Engineer: What is the target, and which part of it does the binder face?

Analyst: It is the ribosomal protein bS18-alanine N-acetyltransferase from Microbacterium, possibly a single domain of it. This enzyme acetylates the N-terminal alanine of a ribosomal protein. The site is a patch of neighboring beta strands with nearby loops, mostly nonpolar but dotted with tyrosines and charged groups. Every structure and every binding effect discussed here is computed, and none has been tested at the bench.

Engineer: These are the sequences, with the binder a nanobody numbered straight along its chain.

Target: MALENASFPDDAWSAESMASELGSEHGRYFVDEEDGRIVGYGGVRALVGAPDSDIQTIALDPAFRGQGRGRRMLRLLLDQARERGARETFLEVRDDNEAAQRLYLSEGFIEIGRRPRYYKGGIDAIIMKTGLAGRPSASSGTQTEGIADA

Starting binder: QVQLQESGGGLVQAGDSLRLSCAASGRTFDLIAMGWFRQAPGKEREFVAGIHLNIGITHYADFVKGRFTISRDNVKNTVYLQMNSLKPEDTAVYYCAAMDDLLDIKSPESYDYWGQGTQVTVSS

A model of the two together, with the target as the first chain:
């Protein structure tokens, strides 16, 4: 197994890994693979024509965090929501997940509410949203990878 | 805080089919993946099949060779293993397992929750 960080930290999971898609009429899911192993995935629910959308999940293997994968996944999901006509995207994130919160803030999300003790261990969910107008497309924003992410 | 209960094991003839079930209860909302492992007498526990609960993607050990199918009931917290064309070599205790982080689905160390197991015996 080749070490991902030795060649291209941001490119180690190739475009084909990120291009894998589990489609449905209600949402789009993308899978991040490394040597046949699923190291991450994300999904967005965006009904065609609806103004609101939401990130259903973004998951990363802890060993593969800090390589720009989370930011690239997030941008891909937001691009999918925009392509379906959404104007805003919502998400929920653990109060104790500082890295994810910093990623979302850096990508233009703002906190709009909380659900107390929503996650196991009594952790609040922070509800955040971002507008989609004016954002660079993940496919047209090109080969520039995220600097730091969750 | 998650409990797993297997069922569906038994004694069958070579070539027969069995369907194993694993019911999850407790705080199941955080589960990321579930899998089946097996352990024959004197052998290490080995991966059979796994499913990523949020995306439905499945993985199989090489020895399965298309004979087994893992699936999930979206309404109930239940995962199934359909085992077709059973061979005597499939005789083992089959364990259901679950994990609440995205880790290597084929590694038993990735799983935090385990059932007590169900015996499958395949006679010649």
């Amino acid at each position: 197994m080749a070490l991902e960080n030795a060649s291209f930290p941001d490119d180690a999971w190739s475009a084909e890994s990120m291009a894998s898609e589990l489609g449905s009429e209600h949402g789009r899911y993308f899978v991040d693979e490394e040597d046949g192993r699923i190291v991450g995935y994300g999904g967005v629910r965006a009904l065609v024509g609806a103004p609101d959308s939401d990130i259903q999940t973004i998951a990363l293997d802890p060993a593969f965090r800090g390589q720009g994968r989370g930011r690239r996944m997030l941008r891909l999901l937001l691009d999918q929501a925009r392509e379906r006509g959404a104007r805003e995207t919502f998400l929920e994130v653990r109060d104790d997940n500082e890295a994810a919160q910093r990623l979302y803030l850096s990508e233009g999300f703002i906190e709009i509410g909380r659900r107390p003790r929503y996650y196991k261990g009594g952790i609040d969910a922070i509800i955040m949203k971002t507008g989609l107008a004016g954002r660079p497309s993940a496919s047209s924003g090109t080969q520039t990878e995220g600097i730091a992410d969750a | 805080q998650v409990q797993l209960q297997e069922s569906g094991g038994g004694l069958v003839q070579a070539g027969d089919s069995l369907r194993l079930s694993c019911a999850a209860s407790g705080r199941t909302f955080d589960l990321i993946a579930m899998g089946w492992f097996r352990q024959a007498p004197g052998k290490e526990r080995e991966f059979v099949a796994g499913i990523h609960l949020n995306i439905g993607i499945t993985h199989y050990a090489d020895f399965v060779k298309g004979r087994f199918t893992i699936s999930r009931d979206n309404v109930k917290n239940t995962v199934y293993l359909q085992m077709n064309s059973l061979k005597p070599e499939d005789t083992a205790v089959y364990y259901c397992a679950a994990m609440d982080d995205l880790l290597d689905i084929k590694s038993p160390e990735s799983y935090d929750y385990w059932g007590q197991g169900t015996q499958v015996t395949v006679s010649s």

What holds the starting design in place?

Analyst: Mainly CDR2 and CDR3. In CDR3, the binder's Leu102 lies against the target's Val39, Gly40, Tyr41, Ala59, Leu60 and Asp61, while Leu103 meets Pro62 and Asp104 meets Arg37. In CDR2, His52, Ile57 and His59 touch Ile38, Asn54 hydrogen-bonds to Tyr41, and Ile55 rests on Tyr29 and Tyr41. Arg27 in CDR1 reaches Lys120.

Engineer: Trial 1 edits the starting design with His59Val/Leu102Ile/Asp104Tyr, one change in CDR2 and two in CDR3. What happens?

Analyst: The trio is predicted to diminish binding greatly, so the start remains the running best. The model finds no reliable placement for the variant, so its new contacts can't be read. At stake are His59's contact with Ile38, Leu102's broad nonpolar contact and Asp104's place by Arg37. Losing a negative charge beside that arginine may contribute, but the edits aren't separated.

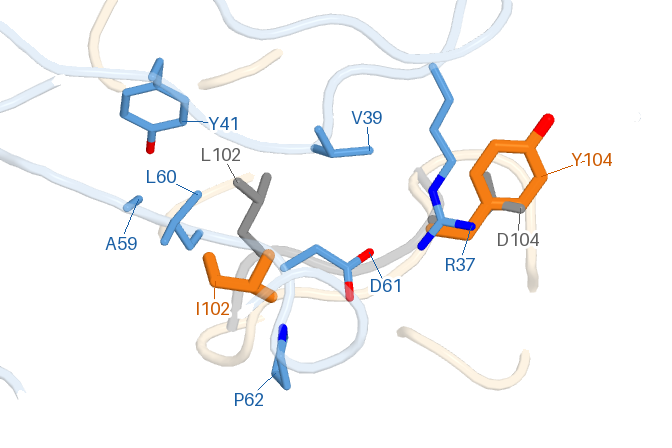
Close-up of Leu102Ile/Asp104Tyr laid onto the earlier design's pose, with the old side chains gray, the new ones orange and target residues Arg37, Val39, Tyr41, Ala59, Leu60, Asp61 and Pro62 blue. These views use one predicted model apiece and draw its polar contacts as dashes; only those that persist from model to model count as bonds in the text.

Engineer: Trial 2 returns to the start and makes Asp30Gln/His52Met, in CDR1 and CDR2. Does it help?

Analyst: No, binding is predicted to diminish sharply, and the start is kept. Asp30 had no steady contact with the target, whereas His52 sat on Ile38. Methionine is nonpolar and could in principle suit an isoleucine, yet the modelled complex loses its definite arrangement. The old contacts don't explain why.

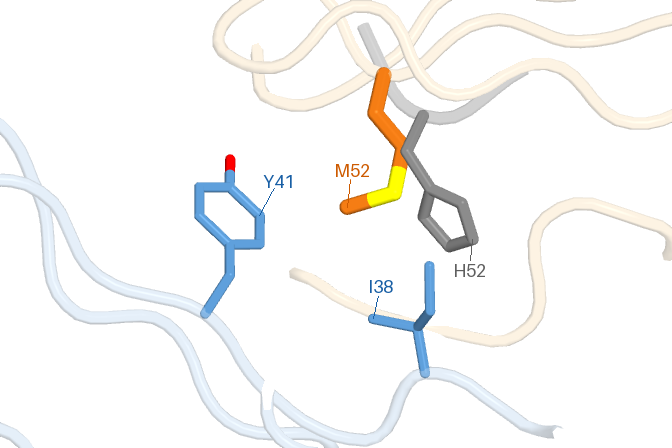
Close-up of His52Met with target residues Ile38 and Tyr41.

Engineer: Trial 3 tries Asn54Glu/Ser107Asn on the same starting design, in CDR2 and CDR3. What is the effect?

Analyst: This pair is predicted to boost binding plainly and becomes the running best. Asn54 hydrogen-bonded to the target's Tyr41; Glu54 hydrogen-bonds to Tyr29 instead and touches Tyr29, Tyr41 and Thr57. The longer side chain probably helps it span more of this polar edge. Residue 107 has no steady contact before or after, so its share is unknown.

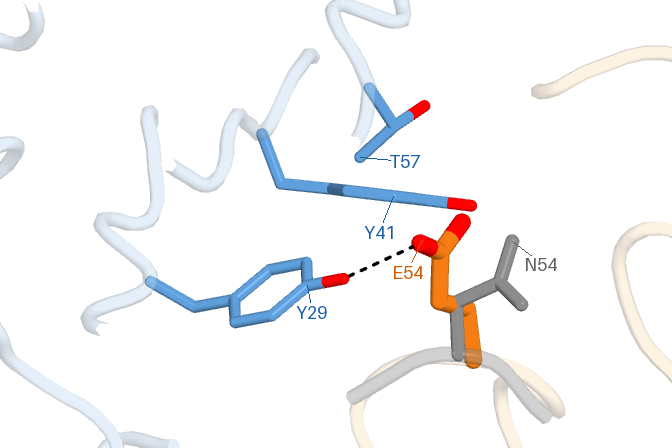
Close-up of Asn54Glu with target residues Tyr29, Tyr41 and Thr57.

Engineer: Trial 4 puts Phe29Leu/Ile55Tyr, in CDR1 and CDR2, on that new running best. How does it fare?

Analyst: It is predicted to diminish binding by a wide margin, and the running best stands. Phe29 only grazed Lys120, but Ile55 was nestled against the target's Leu22, Tyr29 and Tyr41. Tyrosine is much bulkier and may not fit there. The variant has no trustworthy pose to confirm that.

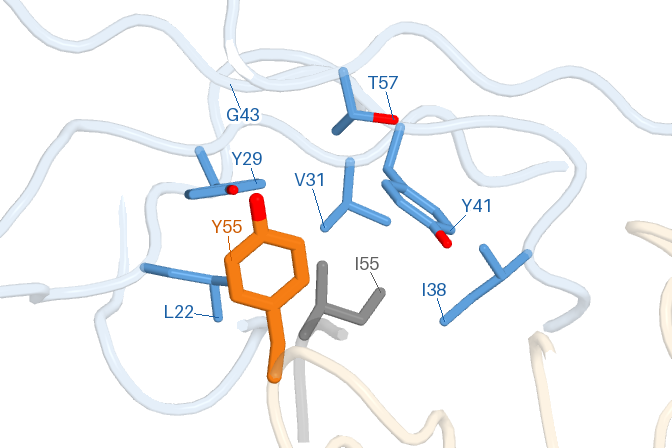
Close-up of Ile55Tyr laid onto the earlier design's pose, with target residues Leu22, Tyr29, Val31, Ile38, Tyr41, Gly43 and Thr57.

Engineer: Trial 5 changes the same two positions differently: Phe29Arg/Ile55Lys. Any better?

Analyst: Again binding is predicted to diminish greatly, and the running best is unchanged. Ile55 gives up its place beside Leu22, Tyr29 and Tyr41 to a charged lysine, which is poorly matched to a largely nonpolar setting. That is a likely factor, though Phe29Arg also adds charge and the modelled placement is unreliable.

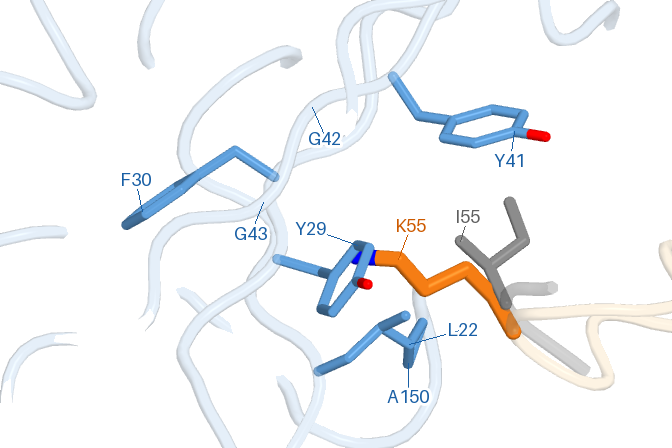
Close-up of Ile55Lys laid onto the earlier design's pose, with target residues Leu22, Tyr29, Phe30, Tyr41, Gly42, Gly43 and Ala150.

Engineer: Trial 6 revisits CDR1 and CDR2 with Asp30Gly/His52Tyr. What do the predictions say?

Analyst: They expect a plain boost to binding, and both edits are carried forward. Tyr52 keeps His52's contact with the target's Ile38, perhaps covering it better with a larger aromatic ring. Residue 30 makes no steady contact either way, so the contacts can't divide the credit.

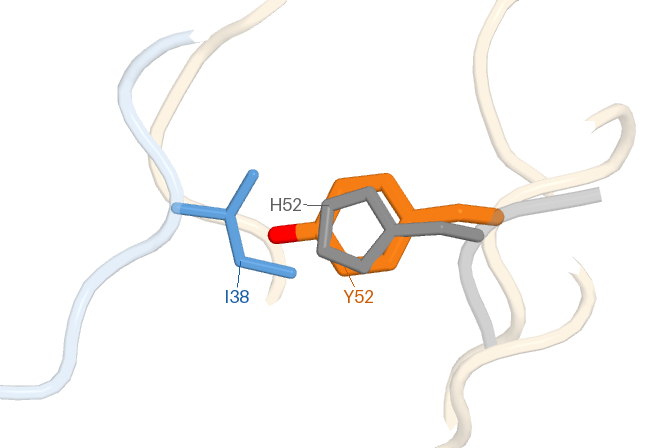
Close-up of His52Tyr with target residue Ile38.

Engineer: Trial 7 takes the updated running best and makes Ile32Thr/Tyr52His/Ile55Ala, the first in CDR1 and the others in CDR2. Is it an advance?

Analyst: It is predicted to diminish binding heavily, so it is dropped. Ile32 brushed Tyr41, Tyr52 covered Ile38, and Ile55 touched Tyr29 and Tyr41. All three replacements are smaller, which probably weakens the nonpolar contact, but the model can't place this variant with confidence.

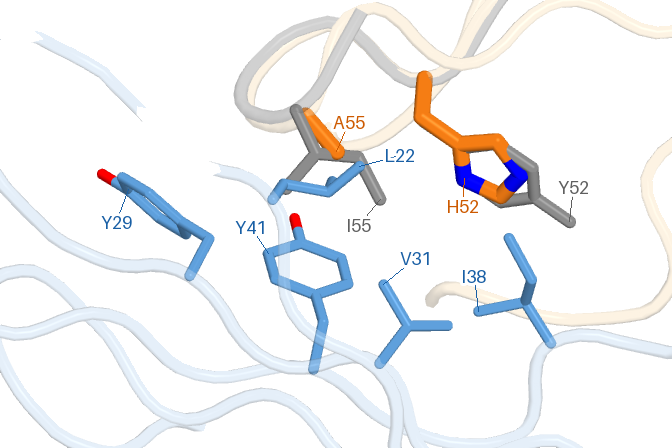
Close-up of Ile55Ala/Tyr52His laid onto the earlier design's pose, with target residues Leu22, Tyr29, Val31, Ile38 and Tyr41.

Engineer: Trial 8 combines Glu54Gln in CDR2 with Leu102Ser/Asp104Thr in CDR3. How does that compare with the running best?

Analyst: Binding is predicted to diminish plainly, and the running best holds. Gln54 bonds to Tyr41 and Thr57 but leaves Tyr29. Thr104 gains hydrogen bonds to the target's Arg37 and Asp61, while Ser102 merely grazes Asp61 where Leu102 had covered the strands. The small, polar serine likely costs more nonpolar contact than the new bonds repay. The pose also shifts, moving Leu103 from Pro62 to Tyr41, Leu60 and Asp61.

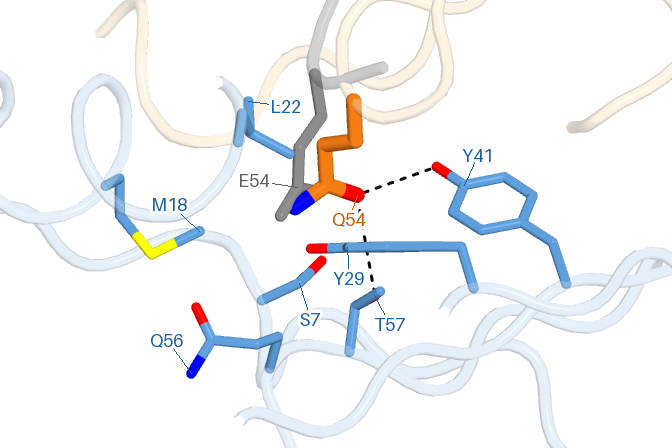
Close-up of Glu54Gln with target residues Ser7, Met18, Leu22, Tyr29, Tyr41, Gln56 and Thr57.

Engineer: Trial 9 makes Glu54Leu/Leu103Lys, in CDR2 and CDR3. What changes?

Analyst: The pair is predicted to diminish binding plainly, leaving the running best in place. Leu54 still touches Tyr29 and Thr57 but loses Tyr41 and the hydrogen bond to Tyr29, which a nonpolar side chain cannot make. Lys103 gives up Pro62 for a faint touch on Asp61. Ile32 gains Tyr41, evidently not enough to compensate.

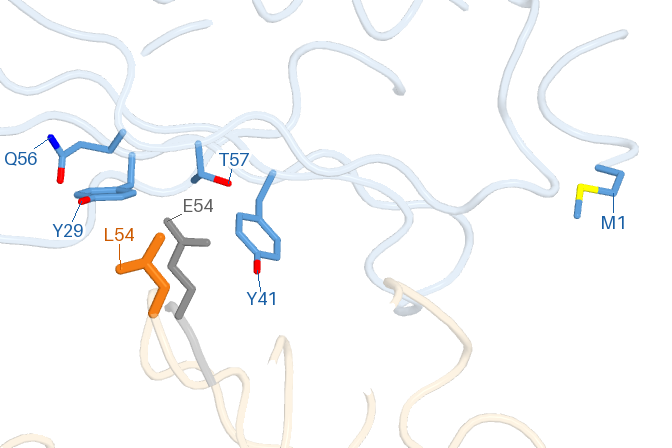
Close-up of Glu54Leu with target residues Met1, Tyr29, Tyr41, Gln56 and Thr57.

Engineer: Trial 10 pairs Arg27Glu in CDR1 with Leu102Ile in CDR3. Does the running best change?

Analyst: No, this pair is predicted to diminish binding severely. Glu27 forms a salt bridge with the target's Lys120, and Ile57 gains Val31. Against that, Ile102 loses Leu60 while keeping its other contacts, and Leu103 loses Pro62. These modest losses don't explain so large a drop.

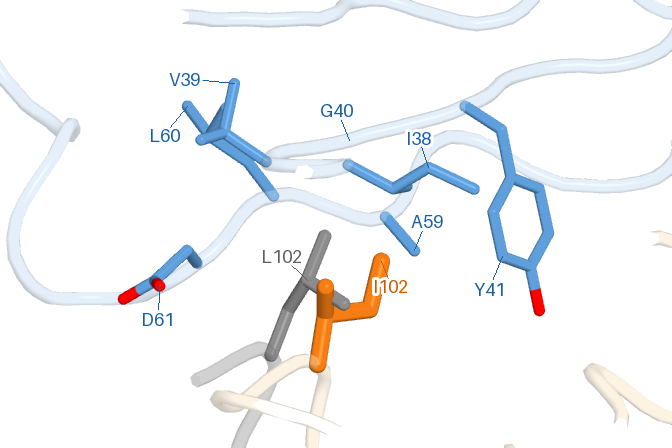
Close-up of Leu102Ile with target residues Ile38, Val39, Gly40, Tyr41, Ala59, Leu60 and Asp61.

Engineer: Trial 11 applies Gly26Arg/Tyr52Gln, in CDR1 and CDR2, to the same running best. The result?

Analyst: Binding is predicted to diminish greatly, and neither edit is kept. Gly26 had only a marginal touch on Lys120, while Tyr52 lay on Ile38. Glutamine lacks the aromatic ring and is a weaker match for isoleucine, a plausible but unproven cause. No dependable pose emerges.

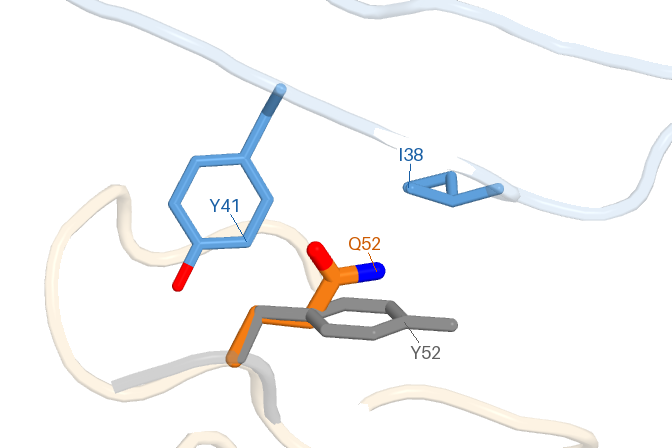
Close-up of Tyr52Gln laid onto the earlier design's pose, with target residues Ile38 and Tyr41.

Engineer: Trial 12 tests Tyr52Leu/Leu103Met, in CDR2 and CDR3. Can other nonpolar side chains serve?

Analyst: Not in this pairing: it is predicted to diminish binding plainly, and the running best remains. Leu52 still rests on Ile38, but without an aromatic ring. Met103 has only slight touches on Arg37, Asp61 and Pro62. The pose shifts, Glu54 gains a hydrogen bond to Tyr41, and Leu102 loses Asp61. The contacts leave the main cause open.

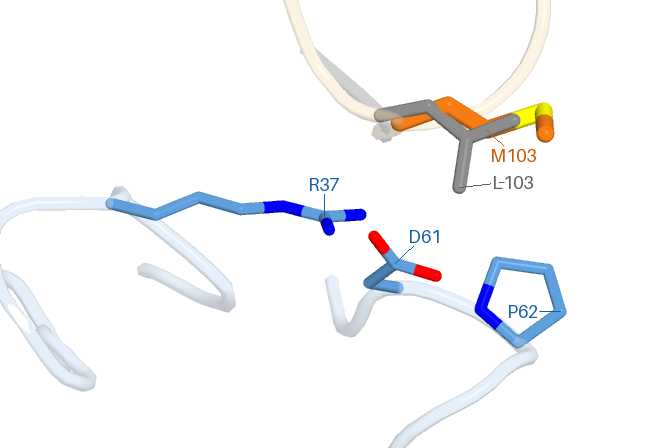
Close-up of Leu103Met with target residues Arg37, Asp61 and Pro62.

Engineer: Trial 13 makes Arg27Tyr/Asp101His, in CDR1 and CDR3. Where does that land?

Analyst: Predicted binding is essentially unchanged, so the pair is not carried forward. Tyr27 keeps Lys120, adds Tyr119 and hydrogen-bonds to the backbone of Lys120. Residue 101 has no steady contact before or after. The extra contacts at this edge seem to bring little.

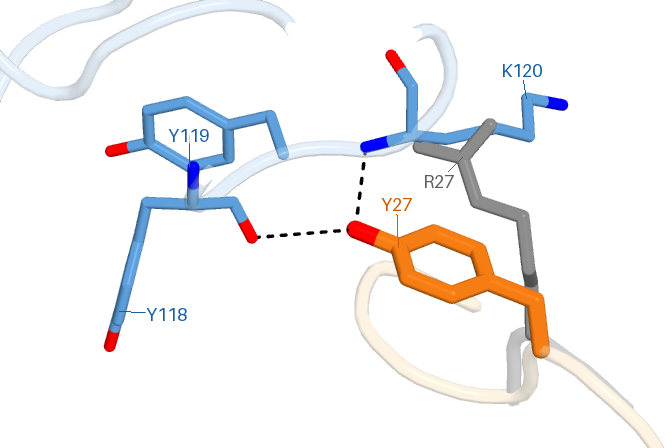
Close-up of Arg27Tyr, with the old binder laid onto the new pose and target residues Tyr118, Tyr119 and Lys120.

Engineer: Trial 14 introduces Gly26Ile in CDR1 and Asp101Thr/Leu103Gln in CDR3. What follows?

Analyst: The trio is predicted to boost binding plainly and becomes the running best. Thr101 now meets the target's Pro62, taking over from Leu103; Gln103 only skims Arg37 and Asp61. Ile26 has no steady contact. Exchanging a charged aspartate for threonine may suit the proline, but no variant isolates any of the three.

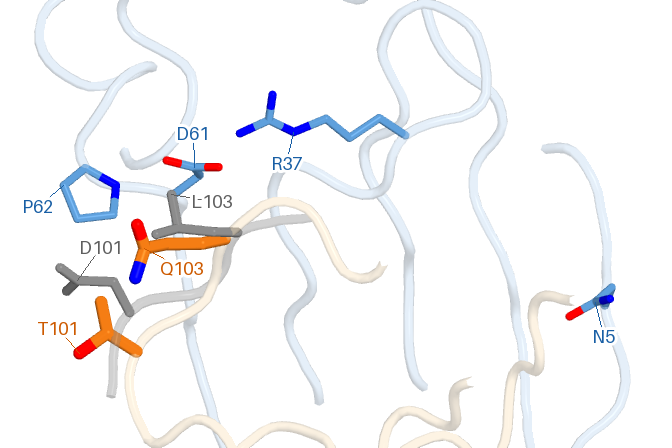
Close-up of Leu103Gln/Asp101Thr with target residues Asn5, Arg37, Asp61 and Pro62.

Engineer: Trial 15 builds on that with Gly56Val in CDR2 and Leu102Thr/Asp104Gln in CDR3. Does it hold up?

Analyst: It is predicted to diminish binding drastically, and the running best stays. Gly56 had no steady contact, but Leu102 covered the strands and Asp104 touched Arg37. Threonine is smaller and more polar than leucine, so lost nonpolar contact is a reasonable suspicion. The modelled arrangement is too uncertain to check.

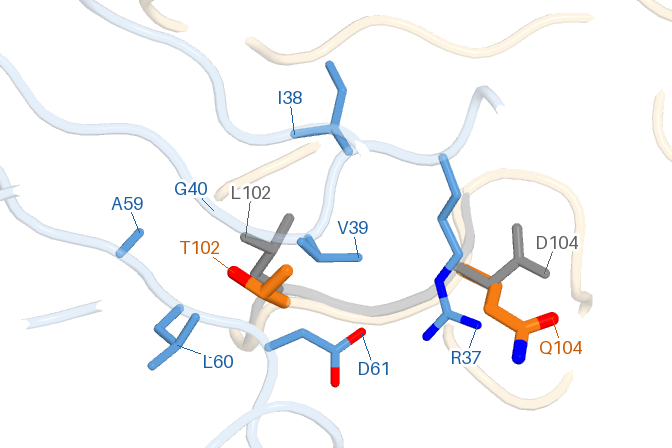
Close-up of Leu102Thr/Asp104Gln laid onto the earlier design's pose, with target residues Arg37, Ile38, Val39, Gly40, Ala59, Leu60 and Asp61.

Engineer: Trial 16 makes Glu54Ile/Ile55Tyr in CDR2 and Leu102Tyr in CDR3. Could larger side chains work?

Analyst: Here they are predicted to diminish binding greatly, and the running best is retained. Before the edits, Glu54 bonded to Tyr29 and Thr57, Ile55 touched Leu3, Met18, Tyr29 and Tyr41, and Leu102 spanned the strands. Two bulky tyrosines may crowd those nonpolar contacts, though the variant has no settled pose.

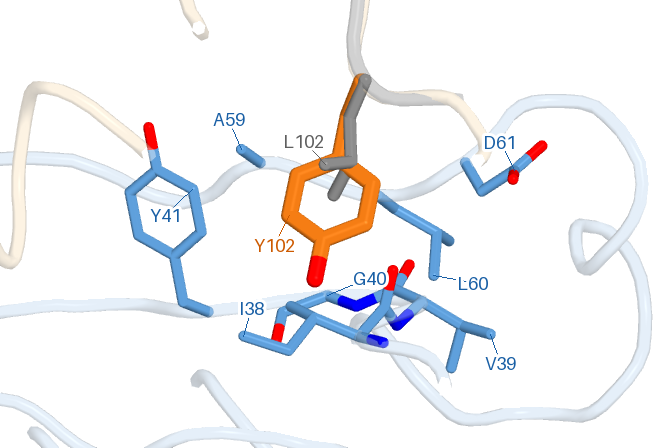
Close-up of Leu102Tyr laid onto the earlier design's pose, with target residues Ile38, Val39, Gly40, Tyr41, Ala59, Leu60 and Asp61.

Engineer: Trial 17 keeps Leu102 and makes Glu54Ile/Asp104Gln, in CDR2 and CDR3. What is the outcome?

Analyst: Binding is predicted to diminish strongly, so the running best survives. Ile54 retains only Tyr29, losing Tyr41, Thr57 and both hydrogen bonds, as expected when a nonpolar group replaces a polar one. Gln104 still touches Arg37, but without aspartate's charge. The pose shifts, and the two effects can't be separated.

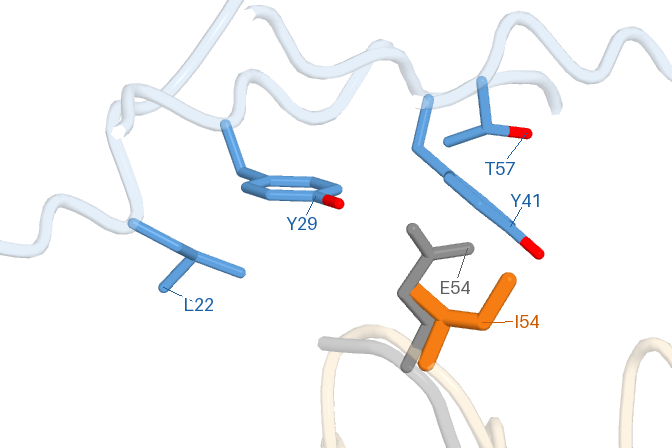
Close-up of Glu54Ile with target residues Leu22, Tyr29, Tyr41 and Thr57.

Engineer: So which design finishes on top?

Analyst: The one from trial 14, carrying Gly26Ile, Asp30Gly, His52Tyr, Asn54Glu, Asp101Thr, Leu103Gln and Ser107Asn. Its binding is predicted to be far stronger than the start's, with a confidently modelled interface.

Final binder: QVQLQESGGGLVQAGDSLRLSCAASIRTFGLIAMGWFRQAPGKEREFVAGIYLEIGITHYADFVKGRFTISRDNVKNTVYLQMNSLKPEDTAVYYCAAMDTLQDIKNPESYDYWGQGTQVTVSS

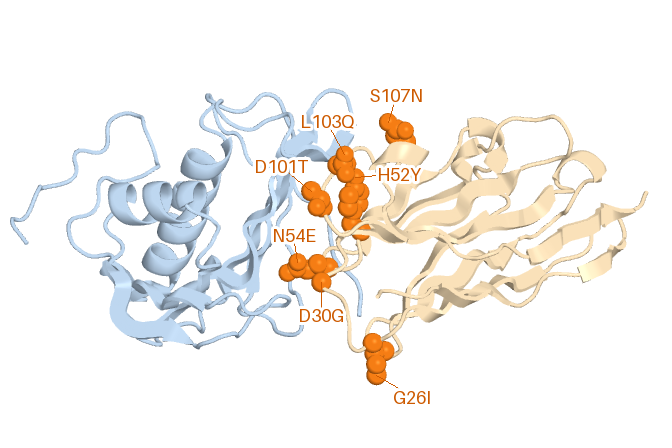
The whole final complex, with the target pale blue, the binder pale orange and the side chains that differ from the start as orange spheres.

Engineer: What does this target want from a binder?

Analyst: The predictions favor leucine at 102, against the strands and Leu60; isoleucine, serine, threonine and tyrosine all appear in losing trials. They favor isoleucine at 55, amid nonpolar and tyrosine side chains, over tyrosine, lysine or alanine. At 52, a large aromatic tyrosine over Ile38 looks best. At 54, glutamate suits Tyr29, Tyr41 and Thr57 better than the alternatives tried. Aspartate at 104, facing Arg37, is worth keeping. Ile57, on Met18 and Ile38, was never edited.

Position 103 tolerates glutamine when Thr101 covers Pro62, and contacts with Lys120 appear to matter less. Avoid trading the central nonpolar contacts for polar or badly sized side chains. Since every trial combined edits, these are preferences, not proven single-residue effects.